Side-chain replacements in an antibody Fv directed at a plasmid stabilization protein

The target was a bacterial plasmid stabilization protein, or possibly one domain of it, with this sequence: MISLPHYTTQAAEDLKRIEKMTAQRILDKVDFYCRQSNPLHYAKKLTNFSGGRYRFRVGDYRVIFDLDERGNIIILVILTVRHRREAYD

The site comprised its N-terminal loop, the helical surface that follows, and a small part of a strand, together presenting both hydrophobic and charged side chains.

The binder was an antibody Fv, which began as: VH: QVQLVQSGGEVKKPGASVKVSCKASGYSFLVDAISWVRQAPGQGLEWMGWIIALFDKINYEQKFQGRVTMTTDTSTGTAYMELRSLTSDDTAVYYCARYYYNWLFYTIILEEPVWGQGTTVTVSS VL: DIQLTQSPDSLAVSLGERATINCKSSQSLFFSKDQKNQLAWYQQKPGQPPKLLIYWASTRASGVPDRFSGSGSGTDFTLTISSLQAEDVAVYYCQQALGGTLTFGGGTKVDIK

Backbone model:
């Protein structure tokens, strides 16, 4: 069926630190991507990580995720452009 | 594997309050809806409300508005339901259930709920 | 407020025969944004929490036997057990999720005749 995103504790904490309306936009957009027939079409694969990490782009934010063994999307962290430069550029 | 483990059974007197806990293990529920449902002996399932910890998003069933308070403790991954001014009609098994929430359409997703084991609350004089 | 009415209240069916349970909603459960009826069916055995059988009115949950099927749309919904087995003795509930509430029908007890 459609893959539903799972948020880690860290990703949820990241959302709590973001202004409410922006956090809602991030949640809305992630749900939109995950409902598409191929969510990975909207993602970029990150090359510097074992395990095949990916990111969605939502405005100035990057939503970093993995796939589990069943293909479920696991949202790991949510970063601004600044944090993206440090780890996920 | 999300698992919901509820607090133990309680015996209360009329007029008291009860607070039932529901602890998620193995996964965060911060963006999911935690629903509370009760079932009196020999009766059907009665929905009481749900809460999403993120932004304290809450929806109570009208019957319980004013008597119920749903909260979460994000540091322990625990949801709580407190029911006040108890009567014998509140004797029931109380369940928590986790549902996914659709942030695009603002709806509860009925697919793959996870249920706690239930907590028996007995109200007697 | 959306009210769900189940019928019958109880039902006795011979092993291998068809059981039919109805759920009627006081208003349409069709949600235009996702094009789905916001209706689920649950099975509950004594001492256990409810178990999901059907969601979106007609989609069978994972691991649920093919003899369970859901049909209907709008306000009228049906759960069918095509060939009743001994382990199907339980109480069955419909549940709606339109408008952010999660109310249940009154339940239908299914027994072997």
């Amino acid at each position: 069926m459609i893959s539903l995103p799972h948020y880690t504790t860290q990703a949820a904490e990241d959302l709590k630190r973001i202004e409410k309306m922006t956090a809602q936009r991030i949640l809305d957009k992630v749900d939109f991507y995950c409902r598409q027939s191929n969510p990975l079409h909207y993602a970029k694969k990150l090359t510097n990580f074992s395990g095949g990490r990916y990111r969605f782009r939502v405005g100035d934010y990057r939503v970093i995720f993995d796939l589990d063994e069943r293909g479920n999307i696991i949202i790991l962290v949510i970063l601004t452009v600044r944090h993206r430069r440090e780890a996920y550029d | 594997q999300v698992q919901l483990v509820q607090s133990g059974g309680e015996v209360k007197k009329p007029g008291a309050s009860v607070k039932v806990s529901c602890k998620a293990s193995g996964y965060s529920f911060l963006v999911d809806a935690i629903s509370w449902v009760r079932q009196a002996p020999g009766q059907g399932l009665e929905w009481m409300g749900w809460i999403i910890a993120l932004f304290d998003k809450i929806n109570y069933e009208q019957k319980f508005q004013g008597r119920v308070t749903m909260t979460t403790d994000t540091s322990t991954g625990t949801a709580y339901m407190e029911l006040r001014s108890l009567t014998s009609d509140d004797t029931a098994v109380y369940y928590c259930a986790r549902y996914y929430y659709n942030w695009l359409f603002y709806t509860i997703i009925l697919e793959e709920p996870v249920w706690g084991q239930g907590t028996t609350v007995t109200v007697s004089s | 407020d959306i009210q769900l009415t189940q019928s019958p209240d109880s039902l006795a069916v011979s092993l291998g025969e068809r059981a039919t349970i109805n759920c009627k909603s006081s208003q349409s459960l069709f949600f235009s944004k996702d094009q789905k009826n916001q209706l689920a069916w649950y099975q509950q055995k004594p001492g256990q929490p409810p178990k999901l059988l059907i969601y979106w009115a007609s989609t069978r949950a994972s691991g649920v036997p093919d003899r369970f099927s859901g049909s209907g749309s709008g306000t009228d919904f049906t759960l069918t057990i095509s060939s009743l087995q001994a382990e199907d003795v339980a109480v069955y509930y419909c549940q709606q999720a339109l408008g952010g509430t999660l109310t249940f029908g009154g339940g239908t007890k299914v027994d072997i005749k």

All structures and effects on binding were computed predictions, not measurements. Binder residues are marked VH or VL and all others belong to the target, with numbering sequential along each chain. Each candidate was made from the best design so far, the baseline, and compared with it.

The first candidate carried VH Glu111→Lys, at a CDR-H3 position with no stable target contact. The replacement was expected to raise affinity and was carried forward. The lysine only grazed Ile2 and Leu4, while VH Leu54 lost contact with Lys16 and VH Tyr106 lost its hydrogen bond to Asp28. The contacts did not explain the gain, which may have come from removing a negative charge.

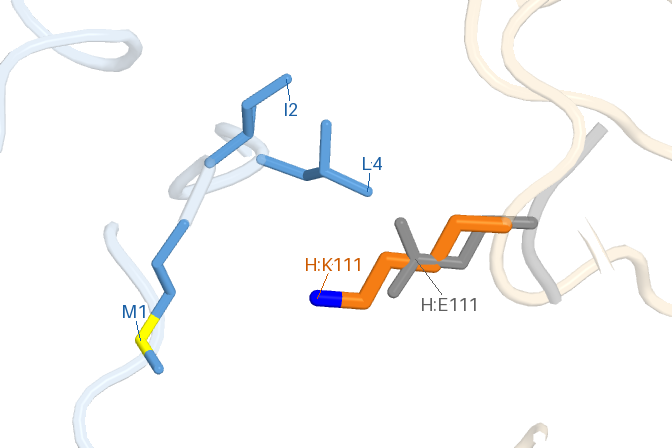
VH Glu111→Lys, with the old side chain in gray, the new one in orange, and target Met1, Ile2 and Leu4 in blue. These views use one predicted model apiece and draw its polar contacts as dashes; the text counts only contacts that most of the models share.

VH Phe55→Leu replaced a CDR-H2 ring that lay against Lys20 and Gln24. Predicted affinity was far lower than the baseline's. Leucine reached the same residues, and the VH Tyr106 bond to Asp28 returned, but VH Leu30 parted from Lys16. A flat ring probably covered these long target side chains better than a smaller, branched group.

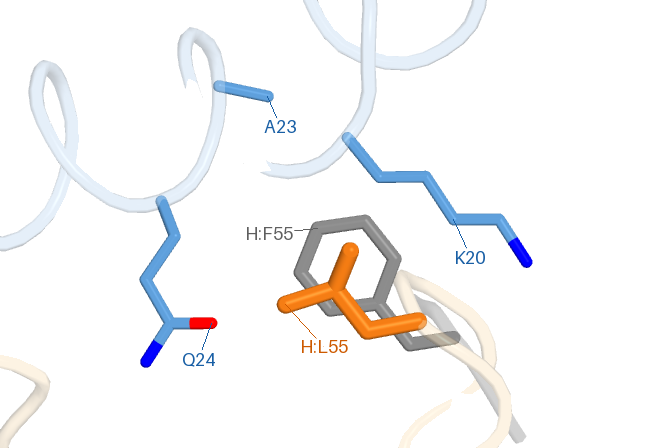
VH Phe55→Leu beside target Lys20, Ala23 and Gln24.

VH Tyr100→His altered a CDR-H3 residue that rested on Leu4 and His6 and hydrogen-bonded to the latter. Once it was made, the modelled interaction was strengthened, and this candidate became the baseline. Histidine retained only the Leu4 contact. The smaller ring may have fitted more easily beside the target loop, although the contacts alone offered no explanation.

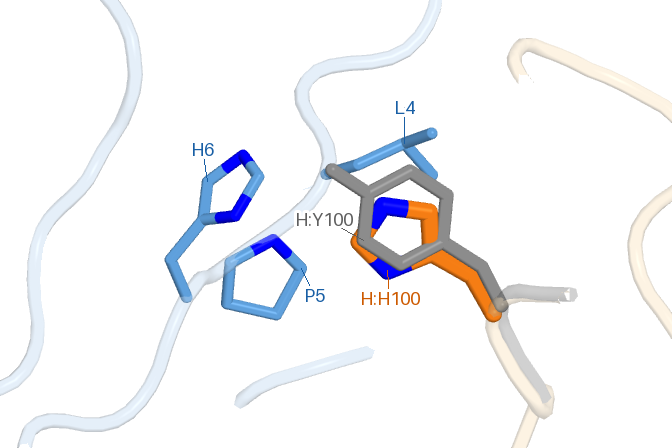
VH Tyr100→His beside target Leu4, Pro5 and His6.

VH Ser28→Val changed a CDR-H1 residue whose backbone hydrogen-bonded to that of Tyr7. This form was predicted to perform far worse than the baseline. Valine touched Thr9, and the backbone bond disappeared, suggesting that its branched side chain disturbed the pairing of the main chains.

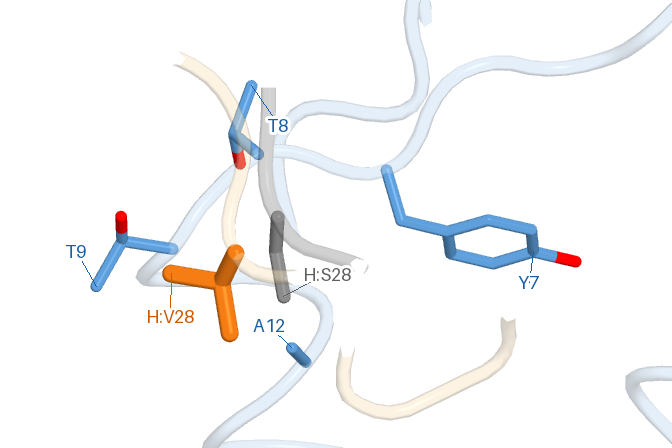
VH Ser28→Val with target Tyr7, Thr8, Thr9 and Ala12.

VH Leu30→Ile moved the branch point of a side chain lying against Ala12 and Lys16. The prediction was that binding would be compromised. Isoleucine kept both partners, so the cost presumably lay in finer details of shape or backbone preference.

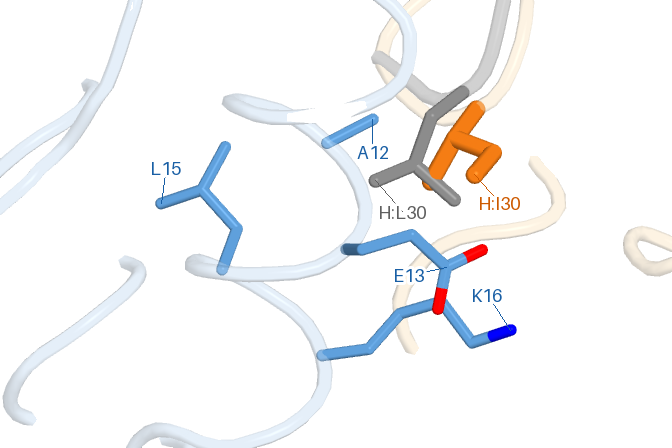
VH Leu30→Ile with target Ala12, Glu13, Leu15 and Lys16.

VH Tyr106→Arg introduced a positive charge where the tyrosine had only brushed Gln24. It was expected to leave affinity about intact and was not retained. Arginine packed against Gln24 and formed a salt bridge with Asp28, while Gln24 exchanged its contact with VH Phe55 for one with VH Trp103. That exchange, or the cost of desolvating the charges, may have offset the bridge.

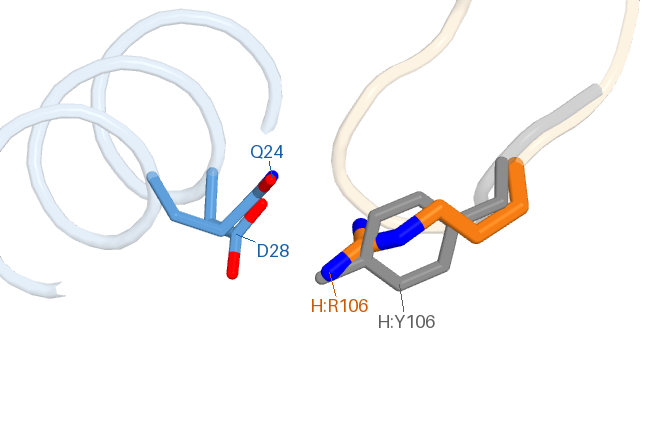
VH Tyr106→Arg near target Gln24 and Asp28.

VH Phe55→Glu put an acid in place of the ring covering Lys20 and Gln24. Computed affinity was far lower, and the binder could not be placed reliably on the target. Any attraction to Lys20 apparently failed to make up for the loss of nonpolar surface.

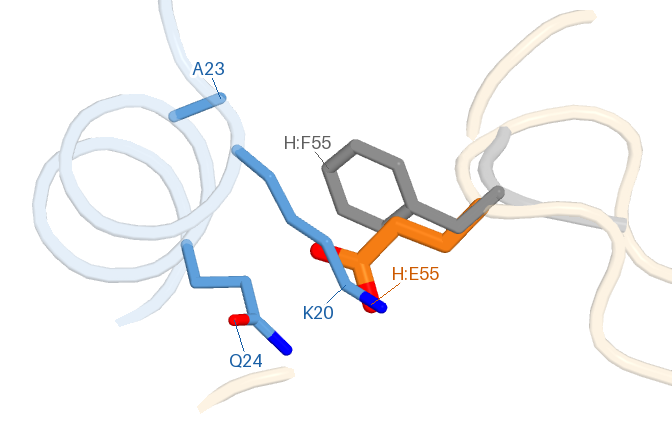
VH Phe55→Glu, overlaid on the baseline pose, with target Lys20, Ala23 and Gln24.

VH Phe105→Ala removed a CDR-H3 ring that leaned on Arg35. With this replacement, the predicted interaction was undermined. Alanine made no lasting contact, probably being too short to reproduce the packing of an aromatic face against arginine.

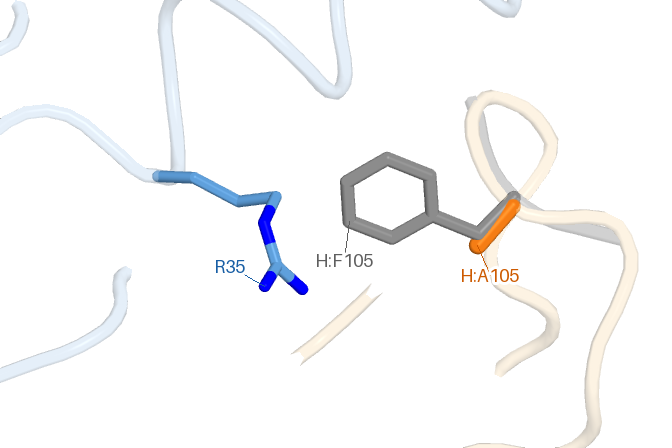
VH Phe105→Ala beside target Arg35.

VH Trp103→Ile replaced a residue that packed against Leu27 and bonded through its backbone to Asp31. In the predictions, this form fared far worse than the baseline. No dependable pose emerged, so the explanation remained tentative, but the broad indole may have both covered Leu27 and held CDR-H3 in position.

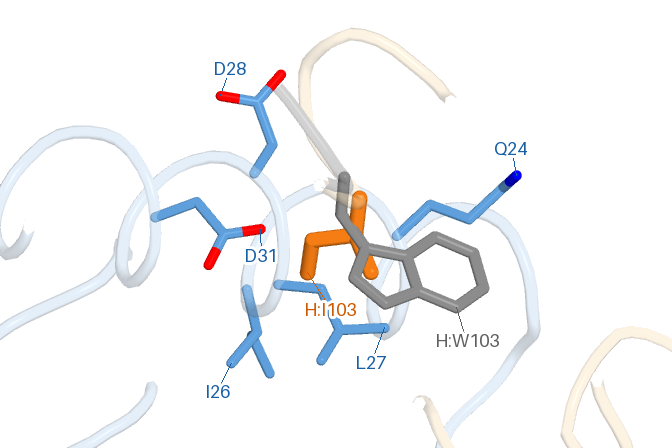
VH Trp103→Ile, overlaid on the baseline pose, with target Gln24, Leu27, Asp28 and Asp31.

VH Lys111→Ala shortened a side chain that, in the current baseline, touched Leu4 and hydrogen-bonded to the Ile2 backbone. Binding was predicted to be essentially unaffected, and lysine was kept. Alanine made only marginal contact with Leu4. The earlier gain at this position therefore seemed to owe more to losing glutamate than to acquiring lysine.

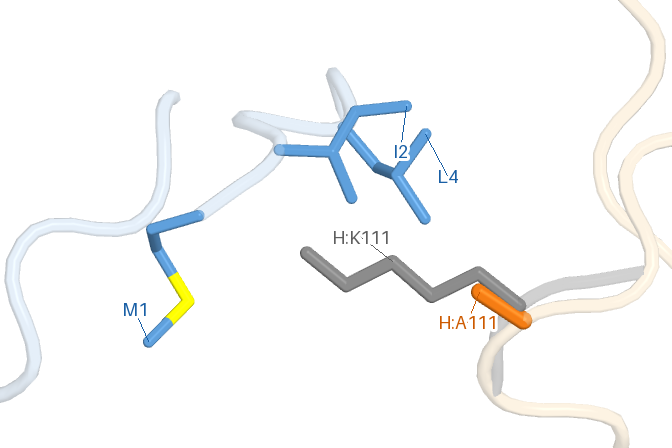
VH Lys111→Ala near target Met1, Ile2 and Leu4.

VH Leu30→Glu + VH Leu104→Ile changed one leucine contacting Ala12 and Lys16 and another contacting Phe32. The pair was expected to lower affinity sharply. The glutamate kept only Ala12, whereas the isoleucine touched Asp28, Asp31 and Phe32. Elsewhere, VH Leu54 gained Leu15 and VH Trp103 packed against Asp31, but VH Phe105 lost Arg35. A charge at a packing position or a shift in CDR-H3 could have been responsible, and the two could not be separated.

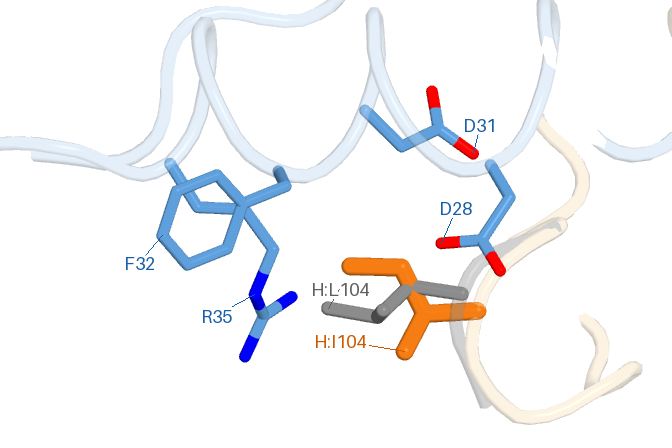
VH Leu104→Ile with target Asp28, Asp31, Phe32 and Arg35.

VH Tyr27→Phe + VH Phe105→Val altered the residues lying against His6 and Ile74, and against Arg35, respectively. Predicted affinity fell far below the baseline's. Neither new residue held a stable contact. The backbone bond from VH Ser28 to Tyr7 also vanished, as did the packing of VH Phe55 on Gln24 and VH Lys111 on Leu4. This suggested a general loosening that could not be assigned to either replacement alone.

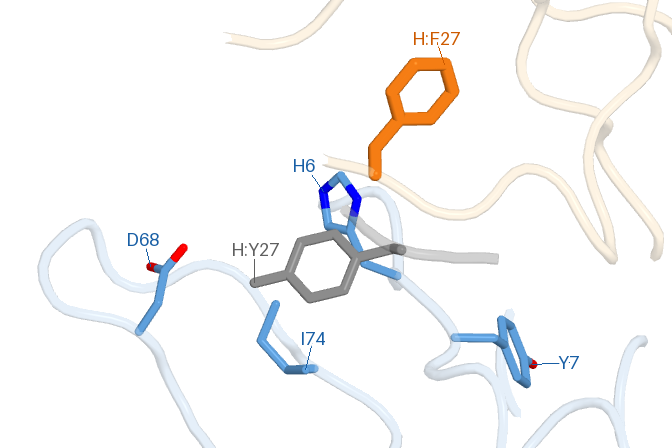
VH Tyr27→Phe with target His6, Tyr7, Asp68 and Ile74.

VH Val31→Tyr enlarged a CDR-H1 residue seated against Tyr7 and Leu27. Once it was made, the computed interaction was severely weakened. The complex had no reliable arrangement, plausibly because a space suited to valine could not accept an aromatic ring.

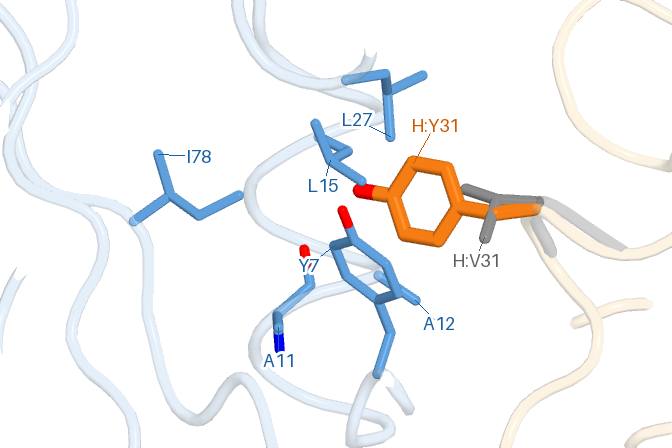
VH Val31→Tyr, overlaid on the baseline pose, with target Tyr7, Ala12, Leu15 and Leu27.

VH Phe55→Leu then recurred on the baseline containing VH His100, where the ring still met Lys20 and Gln24. This form was again predicted to perform far worse. Leucine kept both partners, while VH Leu54 gained Leu15 and VH Trp103 gained Gln24, but VH Lys111 lost Leu4 and VL Trp56 lost Ile2. The same result in two backgrounds suggested that hydrophobicity alone was insufficient here.

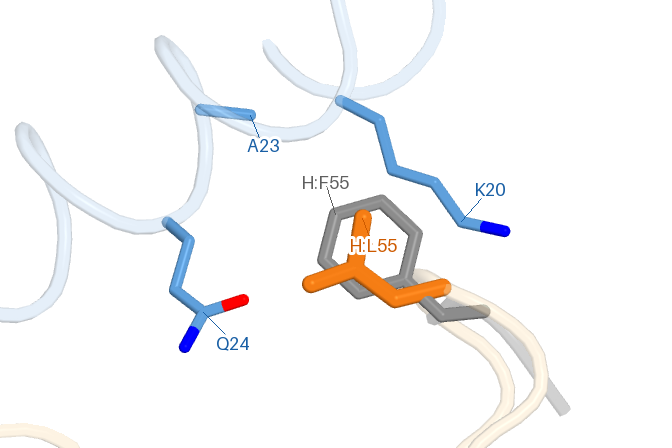
VH Phe55→Leu with target Lys20, Ala23 and Gln24.

VH Phe55→Gln + VH Phe105→Glu substituted polar groups for the ring on Lys20 and Gln24 and the ring on Arg35. Binding was expected to be badly compromised. No trustworthy pose was obtained, so pairing of the glutamate with Arg35 could not be assessed. The outcome was consistent with the cost of removing either ring separately.

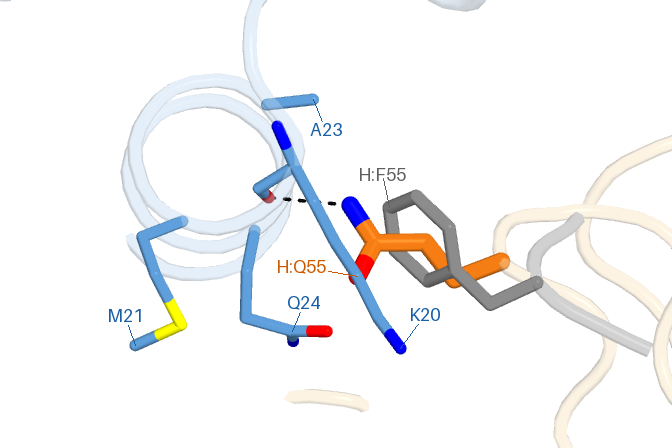
VH Phe55→Gln with target Lys20, Met21, Ala23 and Gln24.

VH Tyr27→Asn + VH Asn102→Ser replaced the tyrosine on His6 and Ile74 and an asparagine that scarcely reached Asp31 and Arg35. The pair was expected to raise affinity, and both replacements entered the baseline. VH Asn27 lay against His6 and Tyr7, while VH Ser102 hydrogen-bonded to Asp31 and Arg35. VH Leu104 also gained packing and a backbone hydrogen bond with Asp31. The shorter serine may have let CDR-H3 settle closer to the helix, but neither replacement was tested alone.

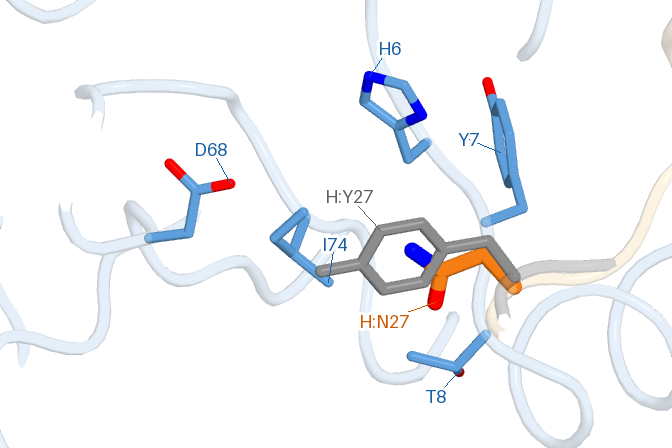
VH Tyr27→Asn with target His6, Tyr7, Thr8 and Ile74.

VH Glu112→Tyr exchanged a CDR-H3 acid resting on Leu4 for an aromatic residue. Predicted affinity was lower than the baseline's. Tyrosine found no stable partner, VH Asn27 traded His6 for Thr8, and VH Ser28 gained a hydrogen bond to the Tyr7 backbone. The bulkier residue perhaps altered how the target loop was seated.

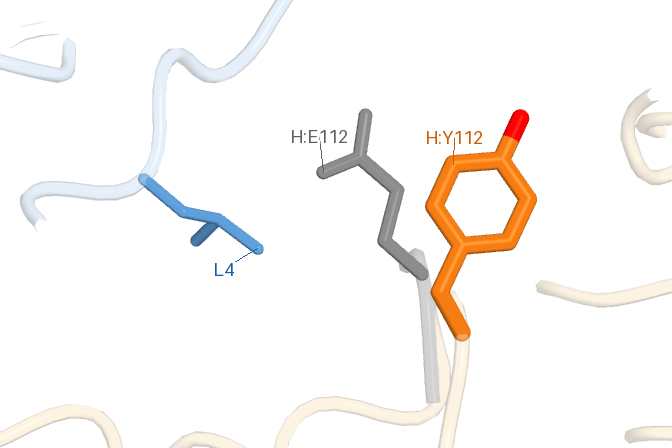
VH Glu112→Tyr near target Leu4.

VH Ile109→Gln placed an amide at another position touching Leu4. The modelled interaction was preserved at about the same strength, and the baseline stood. Glutamine kept Leu4 and added a hydrogen bond to Arg35, which may merely have replaced bonds to water.

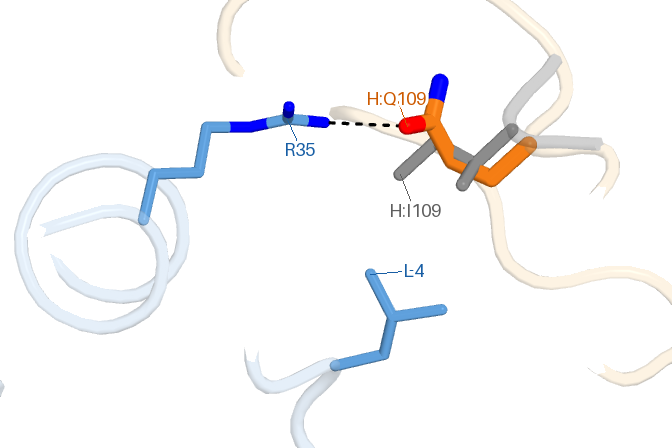
VH Ile109→Gln with target Leu4 and Arg35.

The best design overall thus carried VH Tyr27→Asn + VH Tyr100→His + VH Asn102→Ser + VH Glu111→Lys. Its interface was modelled with confidence, and it was predicted to bind far better than the starting design. Its sequence was: VH: QVQLVQSGGEVKKPGASVKVSCKASGNSFLVDAISWVRQAPGQGLEWMGWIIALFDKINYEQKFQGRVTMTTDTSTGTAYMELRSLTSDDTAVYYCARYHYSWLFYTIILKEPVWGQGTTVTVSS VL: DIQLTQSPDSLAVSLGERATINCKSSQSLFFSKDQKNQLAWYQQKPGQPPKLLIYWASTRASGVPDRFSGSGSGTDFTLTISSLQAEDVAVYYCQQALGGTLTFGGGTKVDIK

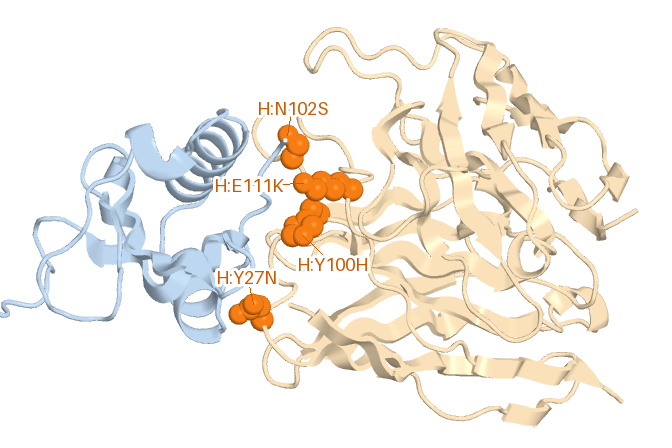
The final complex, with the target in pale blue, the binder in pale orange, and side chains differing from the start as orange spheres.

Taken together, the predictions favored aromatic residues along the target's helical surface: VH Phe55 on Lys20 and Gln24, VH Trp103 on Leu27, and VH Phe105 on Arg35. In CDR-H1 they favored leucine at VH 30, a compact valine at VH 31, and serine at VH 28, with its backbone paired to Tyr7. Asparagine at VH 27 and serine at VH 102 were favored as a pair, the serine bonding to Asp31 and Arg35 while VH Leu104 covered Asp31 and Phe32. Near Leu4, histidine was preferred to tyrosine at VH 100, and either lysine or alanine served at VH 111.

The predictions argued against replacing the three aromatic anchors, introducing β-branched residues at VH 28 or VH 30, placing tyrosine at VH 31 or VH 112, and keeping glutamate at VH 111. An added salt bridge at VH 106 or hydrogen bond at VH 109 brought no clear predicted gain, suggesting that this site rewarded a close fit more dependably than an extra polar contact.